# Sequence changes in an antibody Fv against proteasome assembly chaperone 3

The target was proteasome assembly chaperone 3 from Nitrososphaerota, possibly a single domain of it.

Target sequence: MNSPNGFFQKLVNLEGRNFSLNIQKFENGYFISVSEGSNKIGSMVASMATGPTPVTTTIIPSKTDSLFLKLIAEQISIRVRGIVLVSAFIQKELGSNTAKDLMSEIMETVENE

Starting Fv, numbered sequentially along each chain: VH: QVQLVQSGAEVKKPGASVKVSCKAFGYTSNRYFMHWVRQAPGQGLEWVGWINMGVPLVNYAQKFQGRVTMTRDTSISTAYMELSRLRSDDTAVYYCARLREYDHVIAIWGQGTMVTVSS VL: DIQMTQSPSSVSASVGDRVTIACRASESISSDLNWYQQRPGKAPQLLIYAATNLESGVPSRFSGSGSGTDFTLTINSLQPEDFATYYCQQDWSLHYTFGGGTKLEIK

Computed backbone of the complex, before any changes:
Amino acid sequence: MNSPNGFFQKLVNLEGRNFSLNIQKFENGYFISVSEGSNKIGSMVASMATGPTPVTTTIIPSKTDSLFLKLIAEQISIRVRGIVLVSAFIQKELGSNTAKDLMSEIMETVENE
Amino acid sequence: QVQLVQSGAEVKKPGASVKVSCKAFGYTSNRYFMHWVRQAPGQGLEWVGWINMGVPLVNYAQKFQGRVTMTRDTSISTAYMELSRLRSDDTAVYYCARLREYDHVIAIWGQGTMVTVSS
Amino acid sequence: DIQMTQSPSSVSASVGDRVTIACRASESISSDLNWYQQRPGKAPQLLIYAATNLESGVPSRFSGSGSGTDFTLTINSLQPEDFATYYCQQDWSLHYTFGGGTKLEIK
């Protein structure tokens, strides 16, 4: 945990793009946002894993980032056996390299709790 | 520099499972992804999925979802791919492959593991 | 998933010939396309990355071009060791995909 209130904020530069990661821990899960340029709510997925199989719901769909959102939400919810909400405001398609690096940064933060 | 060495050939019956290992030599960093790619005899390359070696993060091709499990043991720099409920069309050479550290391009391949599924 | 379509599926050519292999993506992949050579019984080897960049140690007779959806691998002045199957592969999407391959046969 990198913050007294379970809140972690990190700025990352990946392939010349600047992202703000905001991760709020709760006793039963996480709220996670990724924003590029502006601090806005974007595409949104929720996942819950109270058993071995997560239940995932797309709240605000994305044409380009849906797999990124789904992977992060599901894998964190399974890891913590809890509820995860992920929002991503992304200005242009991430591409796999940027998406993998963002996922790695988020997972490292969750693992360091 | 980096070398990937895979476990030996396997012969399995339909309905069984197989677990292929891939050990990395030459680097100690866990901040990389290991990919699995298969090739049926006389066929093209087919991506199975990737696993992050440092954090619990996996991604599987839709075709294999529910049948494949990728794991790793970072203490011995080894990745594993397990495929369950095998059928004859799972007969293939299974490759592990990893990215170069300075970019995300697959450039380093294991020697391949032949898995034969026959009754 | 992004479908990668290679053409032709096979080609027969003579030593010294120029060969062109095409690869088309079902949607834009920017320049995130790699080319691999696979000799019979061997693992694939990287030739070209990011559409146009020649991998270290690969002969200069190999070149790549294209962006977006249409990509080309060119082999100038074919040599006997170029007998192999060639695959394009996109790494734009988190779900990687390969083209169907092009088998190059030397007469």

All structures and effects of sequence changes described here were predicted by computation, not measured.

## CDR-L3 and CDR-H2 against the target helices

Once light-chain Leu94 was changed to Tyr, binding was expected to decrease sharply relative to the starting design. This CDR-L3 leucine had nestled among target Leu67, Phe68, Ser96, Ala99, Lys100 and Met103. With tyrosine, the complex could not be modelled reliably. The largely nonpolar pocket may have been too small for the ring, and leucine was kept.

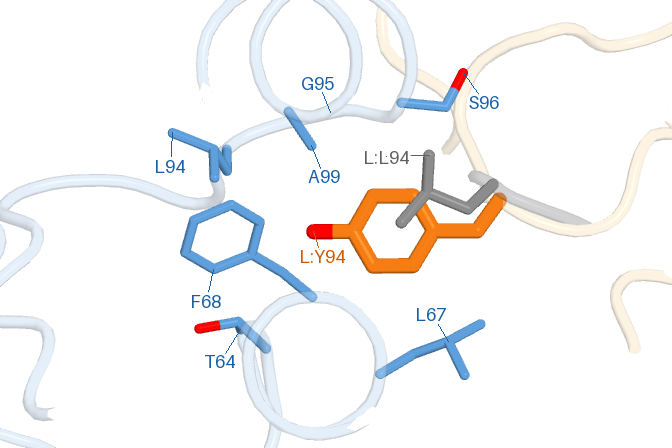
Light-chain Leu94 to Tyr, with the old side chain in gray, the new in orange, and target residues including Leu67, Phe68 and Ala99 in blue. These views use one predicted model apiece and draw its polar contacts as dashes; the text follows the consensus of the predictions, so the two can differ.

The predicted interface after heavy-chain Gly54 to Arg was far more stable. Glycine at this CDR-H2 position had made no lasting contact, whereas arginine formed a salt bridge with target Glu108, and heavy-chain Leu57 gained contact with target Met107. Pairing a long, positive side chain with an acidic helix probably supplied the benefit. This variant became the best design so far.

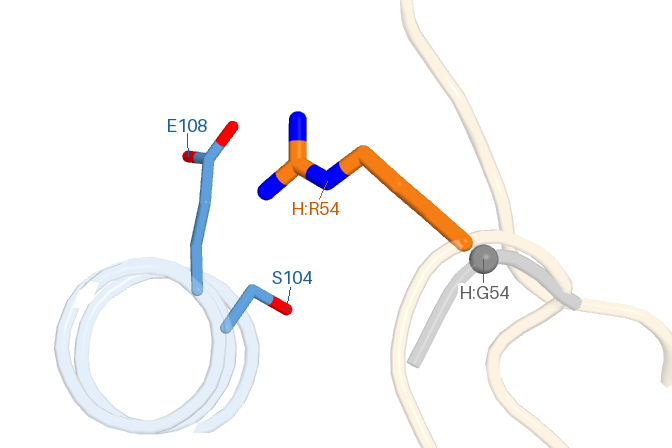
Heavy-chain Gly54 to Arg, with target Ser104 and Glu108.

When heavy-chain Val58 was changed to Pro, predicted binding went down steeply. The backbone of this CDR-H2 valine had hydrogen-bonded to target Gln75. Proline lacks an amide hydrogen and restricts the backbone, either of which could have disturbed that bond, but the variant gave no trustworthy complex to inspect. Valine stayed.

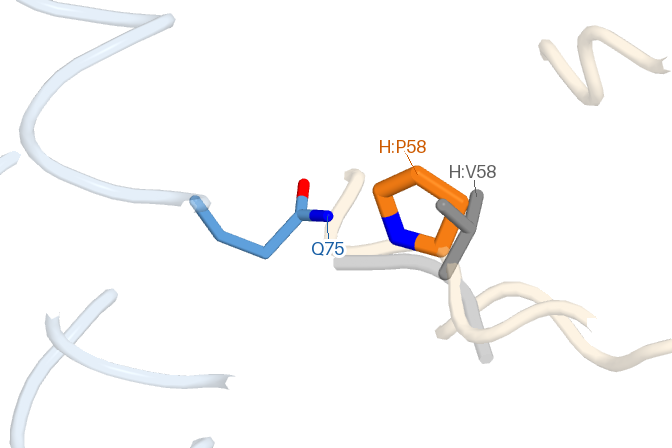
Heavy-chain Val58 to Pro, with target Gln75.

## The rim of the interface and the contacts near target Lys100

With light-chain Ser30 changed to Arg, binding was expected to increase over the best design so far. The CDR-L1 serine had no consistent partner, while arginine just reached Glu93 in a target loop. So faint a contact explained little, although opposite charges can attract without close packing. Light-chain Arg30 was carried forward alongside heavy-chain Arg54.

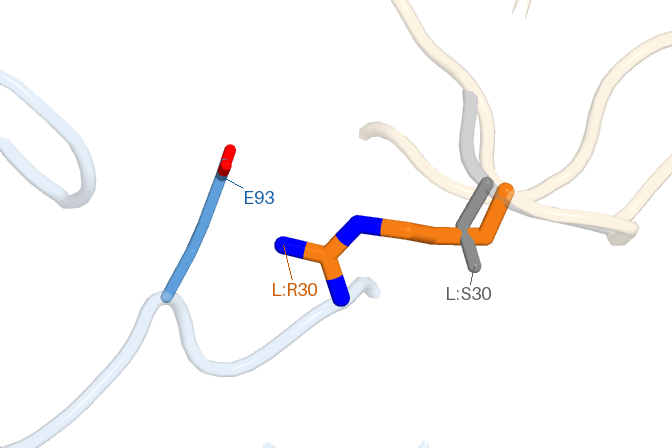
Light-chain Ser30 to Arg, with target Glu93.

The modelled interface after heavy-chain Pro56 to Leu and light-chain Asp91 to Lys was about as stable as before. In CDR-H2, proline had rested against target Arg79, Met107 and Glu111; leucine instead made a backbone hydrogen bond to Glu111. In CDR-L3, lysine preserved the backbone bond to target Ser96 and added a hydrogen bond to target Asn97. Gains and losses may have balanced, and neither change was kept.

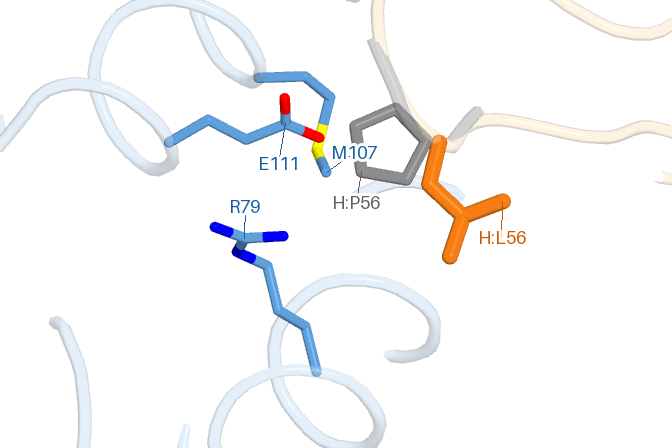
Heavy-chain Pro56 to Leu, with target Arg79, Met107 and Glu111.

When heavy-chain Pro56 to Leu was paired with light-chain Tyr96 to Asn, predicted binding stayed put. Leucine again traded packing for a backbone bond to target Glu111. The short asparagine in CDR-L3 lost tyrosine's hydrogen bond to target Lys100, a loss that this combination apparently tolerated. The pair was not adopted.

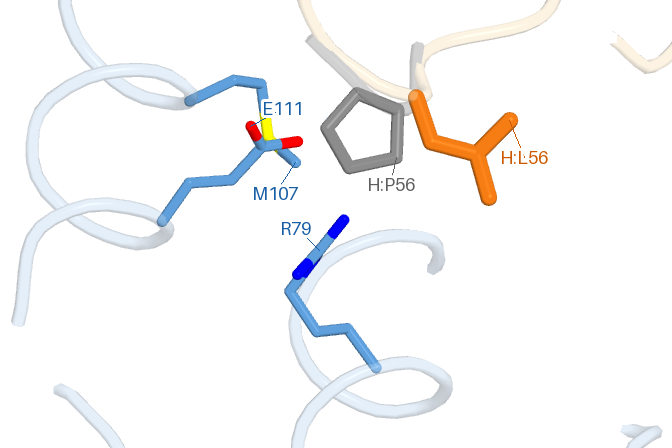
Heavy-chain Pro56 to Leu, beside target Arg79, Met107 and Glu111.

Once heavy-chain Pro56 alone was changed to Arg, binding was expected to remain level. Arginine also made the backbone bond to target Glu111, but brought its positive charge close to target Arg79. As in the leucine variants, heavy-chain Val55 gained contact with target Glu111, perhaps offsetting the lost proline packing. The position appeared permissive, and proline was retained.

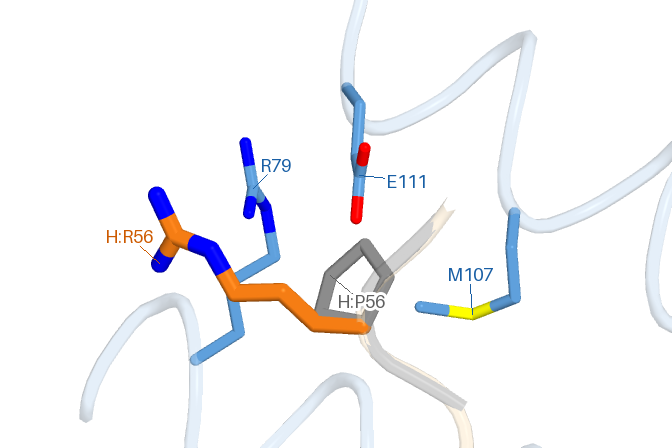
Heavy-chain Pro56 to Arg, with target Arg79, Met107 and Glu111.

The interface after light-chain Tyr96 to Phe was predicted to be less stable. Without its hydroxyl, the ring lost the hydrogen bond to target Lys100 and only grazed that residue and target Ser96. The asparagine variant had lost the same bond without an overall penalty, so the cost here may have come from leaving a wholly nonpolar ring beside a charged group. Tyrosine remained.

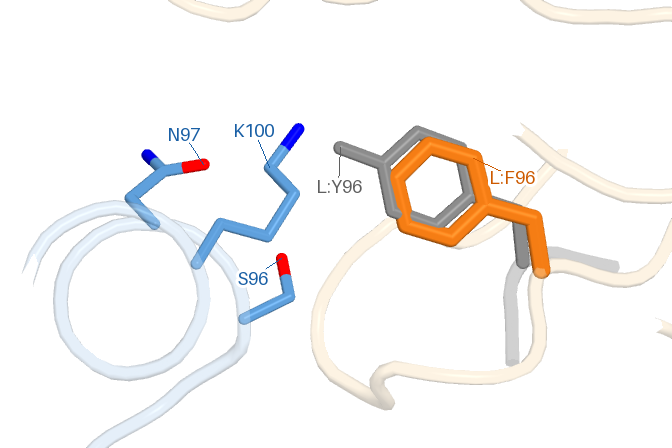
Light-chain Tyr96 to Phe, with target Ser96, Asn97 and Lys100.

## Backbone contacts at target Gln75 and Ser96

When heavy-chain Val58 to Pro was combined with light-chain Arg30 to Tyr, predicted binding fell greatly. Tyrosine hydrogen-bonded to target Glu93, while proline lay against target Gln75 without valine's backbone bond. Nearby, heavy-chain Pro56 lost contact with target Met107 and Glu111. Given its earlier result alone, the new proline was the likelier cause. Both changes were discarded.

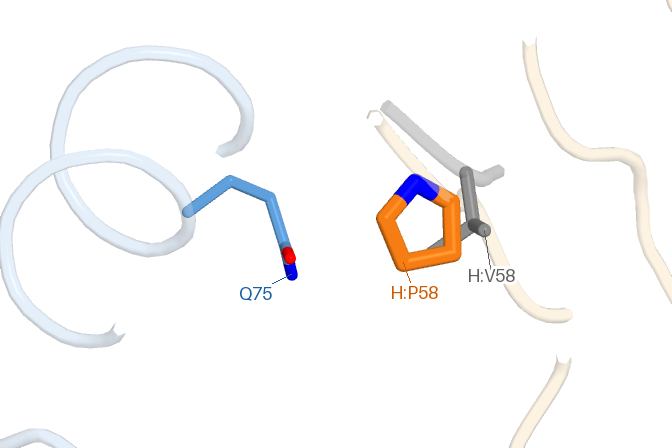
Heavy-chain Val58 to Pro, beside target Gln75.

With light-chain Trp92 changed to Pro, binding was expected to drop far below that of the best design so far. The CDR-L3 tryptophan had covered Glu93 and Gly95 in the target loop. Proline preserved the backbone-to-backbone bond with target Ser96 but gave up that packing, and heavy-chain His104 lost its hydrogen bond to target Asp101. The broad ring seemed to matter beyond the backbone bond, and it was kept.

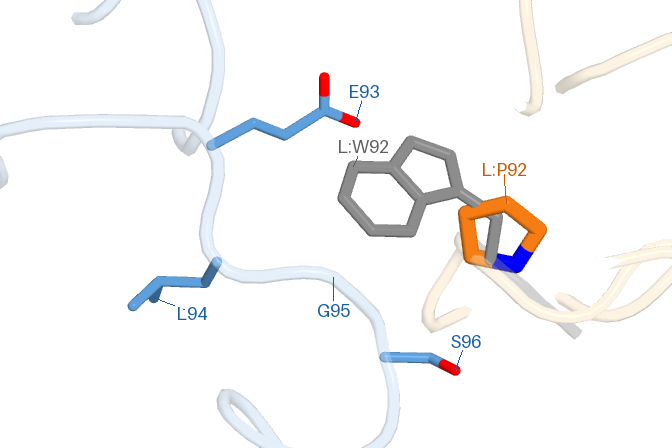
Light-chain Trp92 to Pro, with target Glu93, Leu94, Gly95 and Ser96.

The computed interface after heavy-chain Val58 to Pro and light-chain Ile29 to Val was less stable. Neither residue at the CDR-L1 position engaged the target. Proline again lacked the backbone bond to target Gln75, and heavy-chain Pro56 came away from target Arg79, Met107 and Glu111, suggesting a displaced CDR-H2. The contacts did not explain why the penalty was milder than in the other variants with this proline. Neither change was retained.

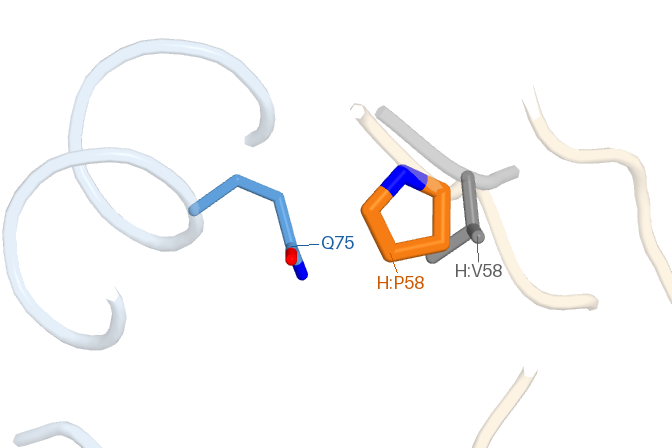
Heavy-chain Val58 to Pro, shown with target Gln75.

## The centre of the interface around target Lys100 and Met103

When light-chain Leu94 was changed to Trp, predicted binding went down by a wide margin. Tryptophan touched much of the same pocket and reached target Leu71, but heavy-chain Trp50 lost its packing against target Met103. Together with the tyrosine result, this suggested that a bulky aromatic crowded a site that leucine fitted well. Leucine stayed.

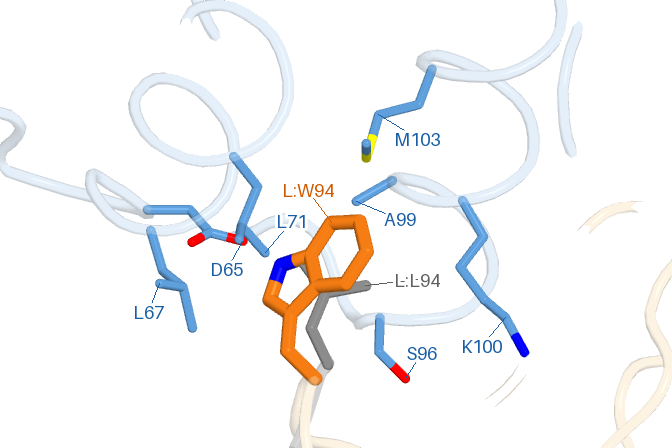
Light-chain Leu94 to Trp, with target residues including Leu67, Leu71, Ala99 and Met103.

Once heavy-chain His35 was changed to Met, binding was expected to stay level with the best design so far. The CDR-H1 histidine had hydrogen-bonded to target Lys100, whereas methionine found no regular partner. New contacts elsewhere, including light-chain Tyr96 lying against the same lysine, may have compensated. The change was not carried forward.

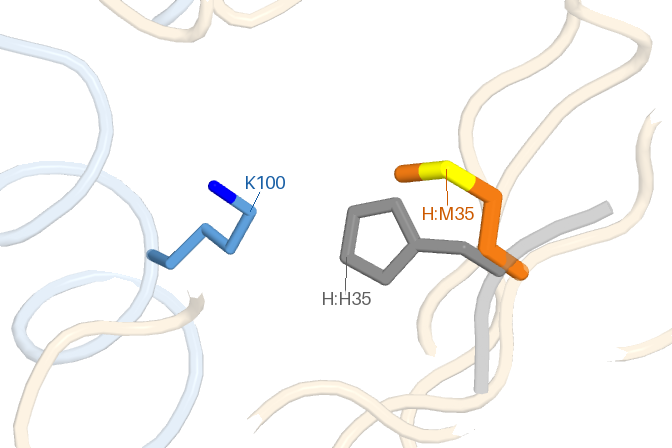
Heavy-chain His35 to Met, with target Lys100.

The modelled interface after heavy-chain Phe33 to Leu was much less stable. Both side chains at this CDR-H1 position lay against target Lys100. With leucine, however, heavy-chain Trp50 lost contact with target Met103, and heavy-chain His104 lost its bond to target Asp101. The flat ring may have supported the surrounding interface as well as the lysine's hydrocarbon stem. Phenylalanine was kept.

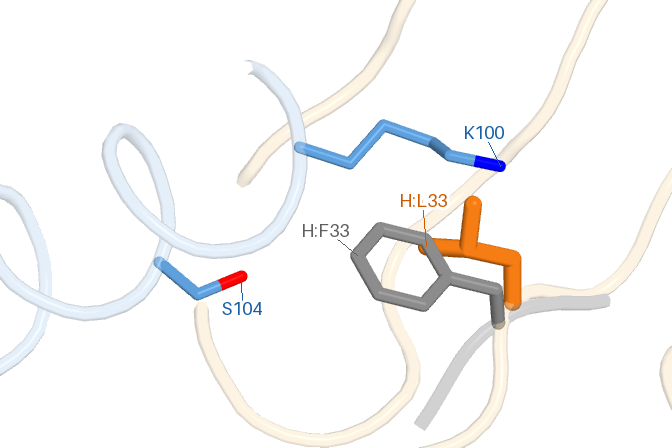
Heavy-chain Phe33 to Leu, with target Lys100 and Ser104.

When light-chain Ser93 was changed to Leu, predicted binding dropped sharply. Serine had only brushed target Ser96, while leucine made a backbone hydrogen bond to it, and further contacts appeared elsewhere. The contacts therefore did not account for the result. A larger side chain may have strained CDR-L3 between light-chain Trp92 and Leu94, and serine was retained.

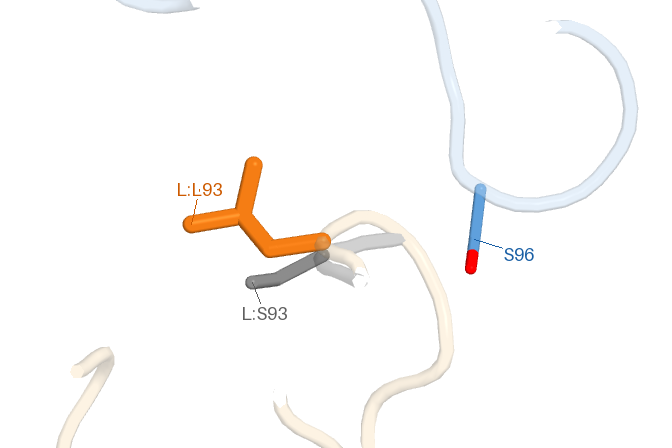
Light-chain Ser93 to Leu, with target Ser96.

## Along the target helix from Lys100 to Glu111

With heavy-chain Arg31 changed to Tyr and heavy-chain Val55 to Asn, binding was expected to decrease greatly. The CDR-H1 arginine, paired with target Glu108 at the start, by now only skimmed target Asp101, and tyrosine made no lasting contact. In CDR-H2, valine had lain against target Met107 and Glu108, but asparagine kept only Met107. Heavy-chain Pro56 also lost target Met107 and Glu111. A polar amide may have suited this patch poorly, though neither change was tested alone. Both were dropped.

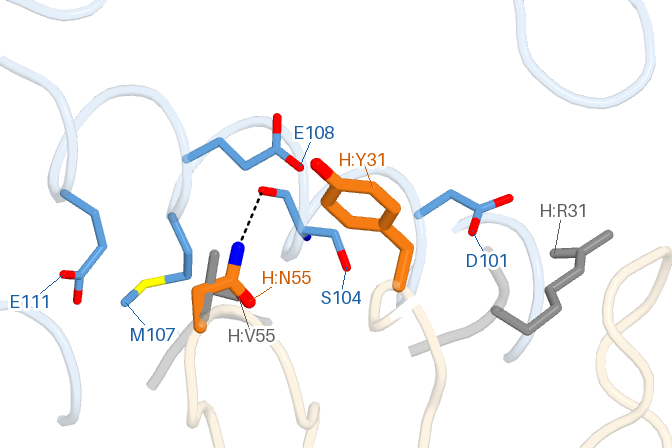
Heavy-chain Val55 to Asn and Arg31 to Tyr, with target Asp101, Ser104, Met107, Glu108 and Glu111.

The interface after heavy-chain Leu57 to Gly and light-chain Leu94 to Ala was predicted to be far less stable. The CDR-H2 leucine had contacted target Gln75 and Met103, and the CDR-L3 leucine had filled the pocket beside that methionine. No dependable binding arrangement emerged. Removing so much nonpolar surface was a likely cause, but the share of each change was unknown. Both leucines stayed.

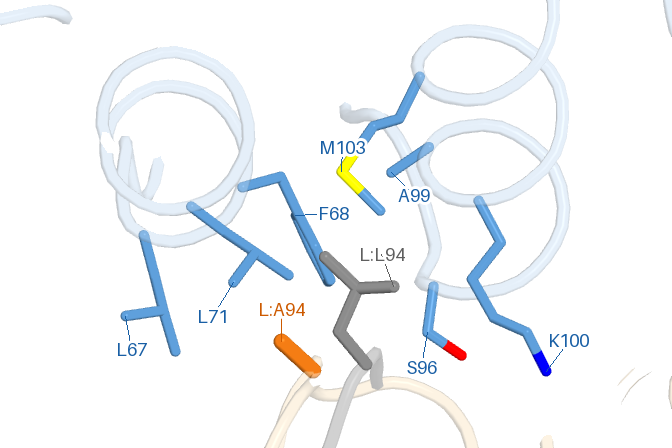
Light-chain Leu94 to Ala, with target residues including Leu67, Phe68, Ala99 and Met103.

When heavy-chain Asn52 to Ser was combined with heavy-chain Leu99 to Glu, predicted binding went up. In CDR-H3, leucine had scarcely reached target Lys100, whereas glutamate formed a salt bridge with it. In CDR-H2, serine gave up asparagine's hydrogen bond to target Ser104, but heavy-chain Arg54 and Val55 settled against that residue, and Arg54 added a salt bridge to target Glu105. The charge pairing at the lysine, the room left by serine, or both could have helped. Both changes were kept.

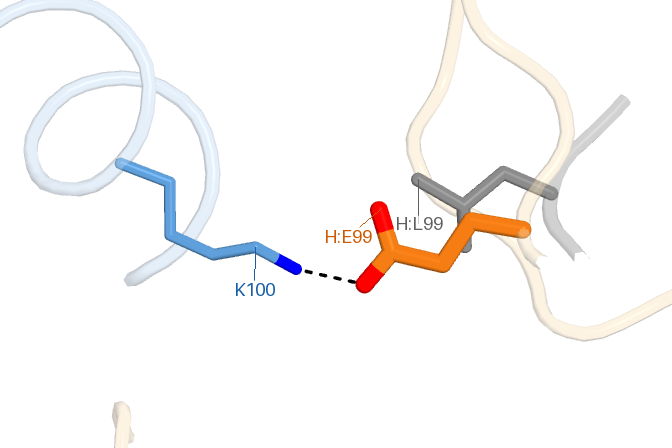
Heavy-chain Leu99 to Glu, with target Lys100.

## The whole interface

The best design overall carried heavy-chain Asn52 to Ser, Gly54 to Arg and Leu99 to Glu, plus light-chain Ser30 to Arg, which now formed a salt bridge with target Glu93. Its interface was modelled with confidence, and it was predicted to bind far better than the starting design.

Final sequence: VH: QVQLVQSGAEVKKPGASVKVSCKAFGYTSNRYFMHWVRQAPGQGLEWVGWISMRVPLVNYAQKFQGRVTMTRDTSISTAYMELSRLRSDDTAVYYCAREREYDHVIAIWGQGTMVTVSS VL: DIQMTQSPSSVSASVGDRVTIACRASESIRSDLNWYQQRPGKAPQLLIYAATNLESGVPSRFSGSGSGTDFTLTINSLQPEDFATYYCQQDWSLHYTFGGGTKLEIK

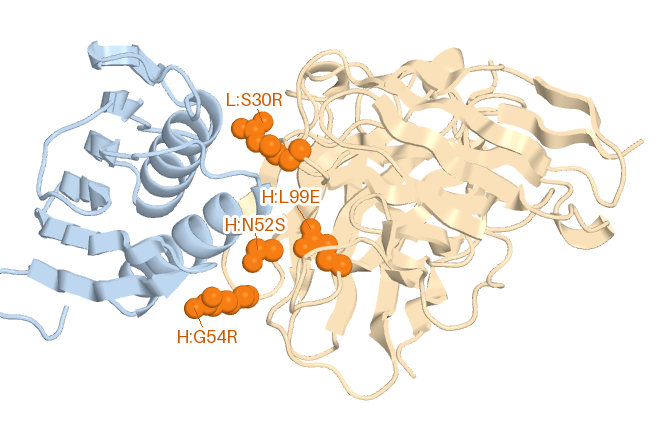
The final complex, with the target in pale blue, the binder in pale orange, and side chains that differ from the start as orange spheres.

The predictions favored a closely fitted nonpolar core: leucine at light-chain position 94 in the pocket by target Leu67, Phe68 and Met103, light-chain Trp92 over the target loop, and heavy-chain Phe33 against target Lys100. Heavy-chain Trp50, Val55 and Leu57 extended this packing, though their individual contributions were not isolated.

They also favored complementary charges, most clearly heavy-chain Arg54 facing target Glu108, followed by light-chain Arg30 near target Glu93. Heavy-chain Glu99 opposite target Lys100 was favored in combination with heavy-chain Ser52. Heavy-chain positions 35 and 56 tolerated the replacements tried.

The predictions disfavored aromatics at light-chain position 94, proline at heavy-chain 58 or light-chain 92, leucine at heavy-chain 33 or light-chain 93, and phenylalanine at light-chain 96. In these models, the target was best served by preserving the core and the backbone bond to its Gln75 while giving its charged side chains oppositely charged partners.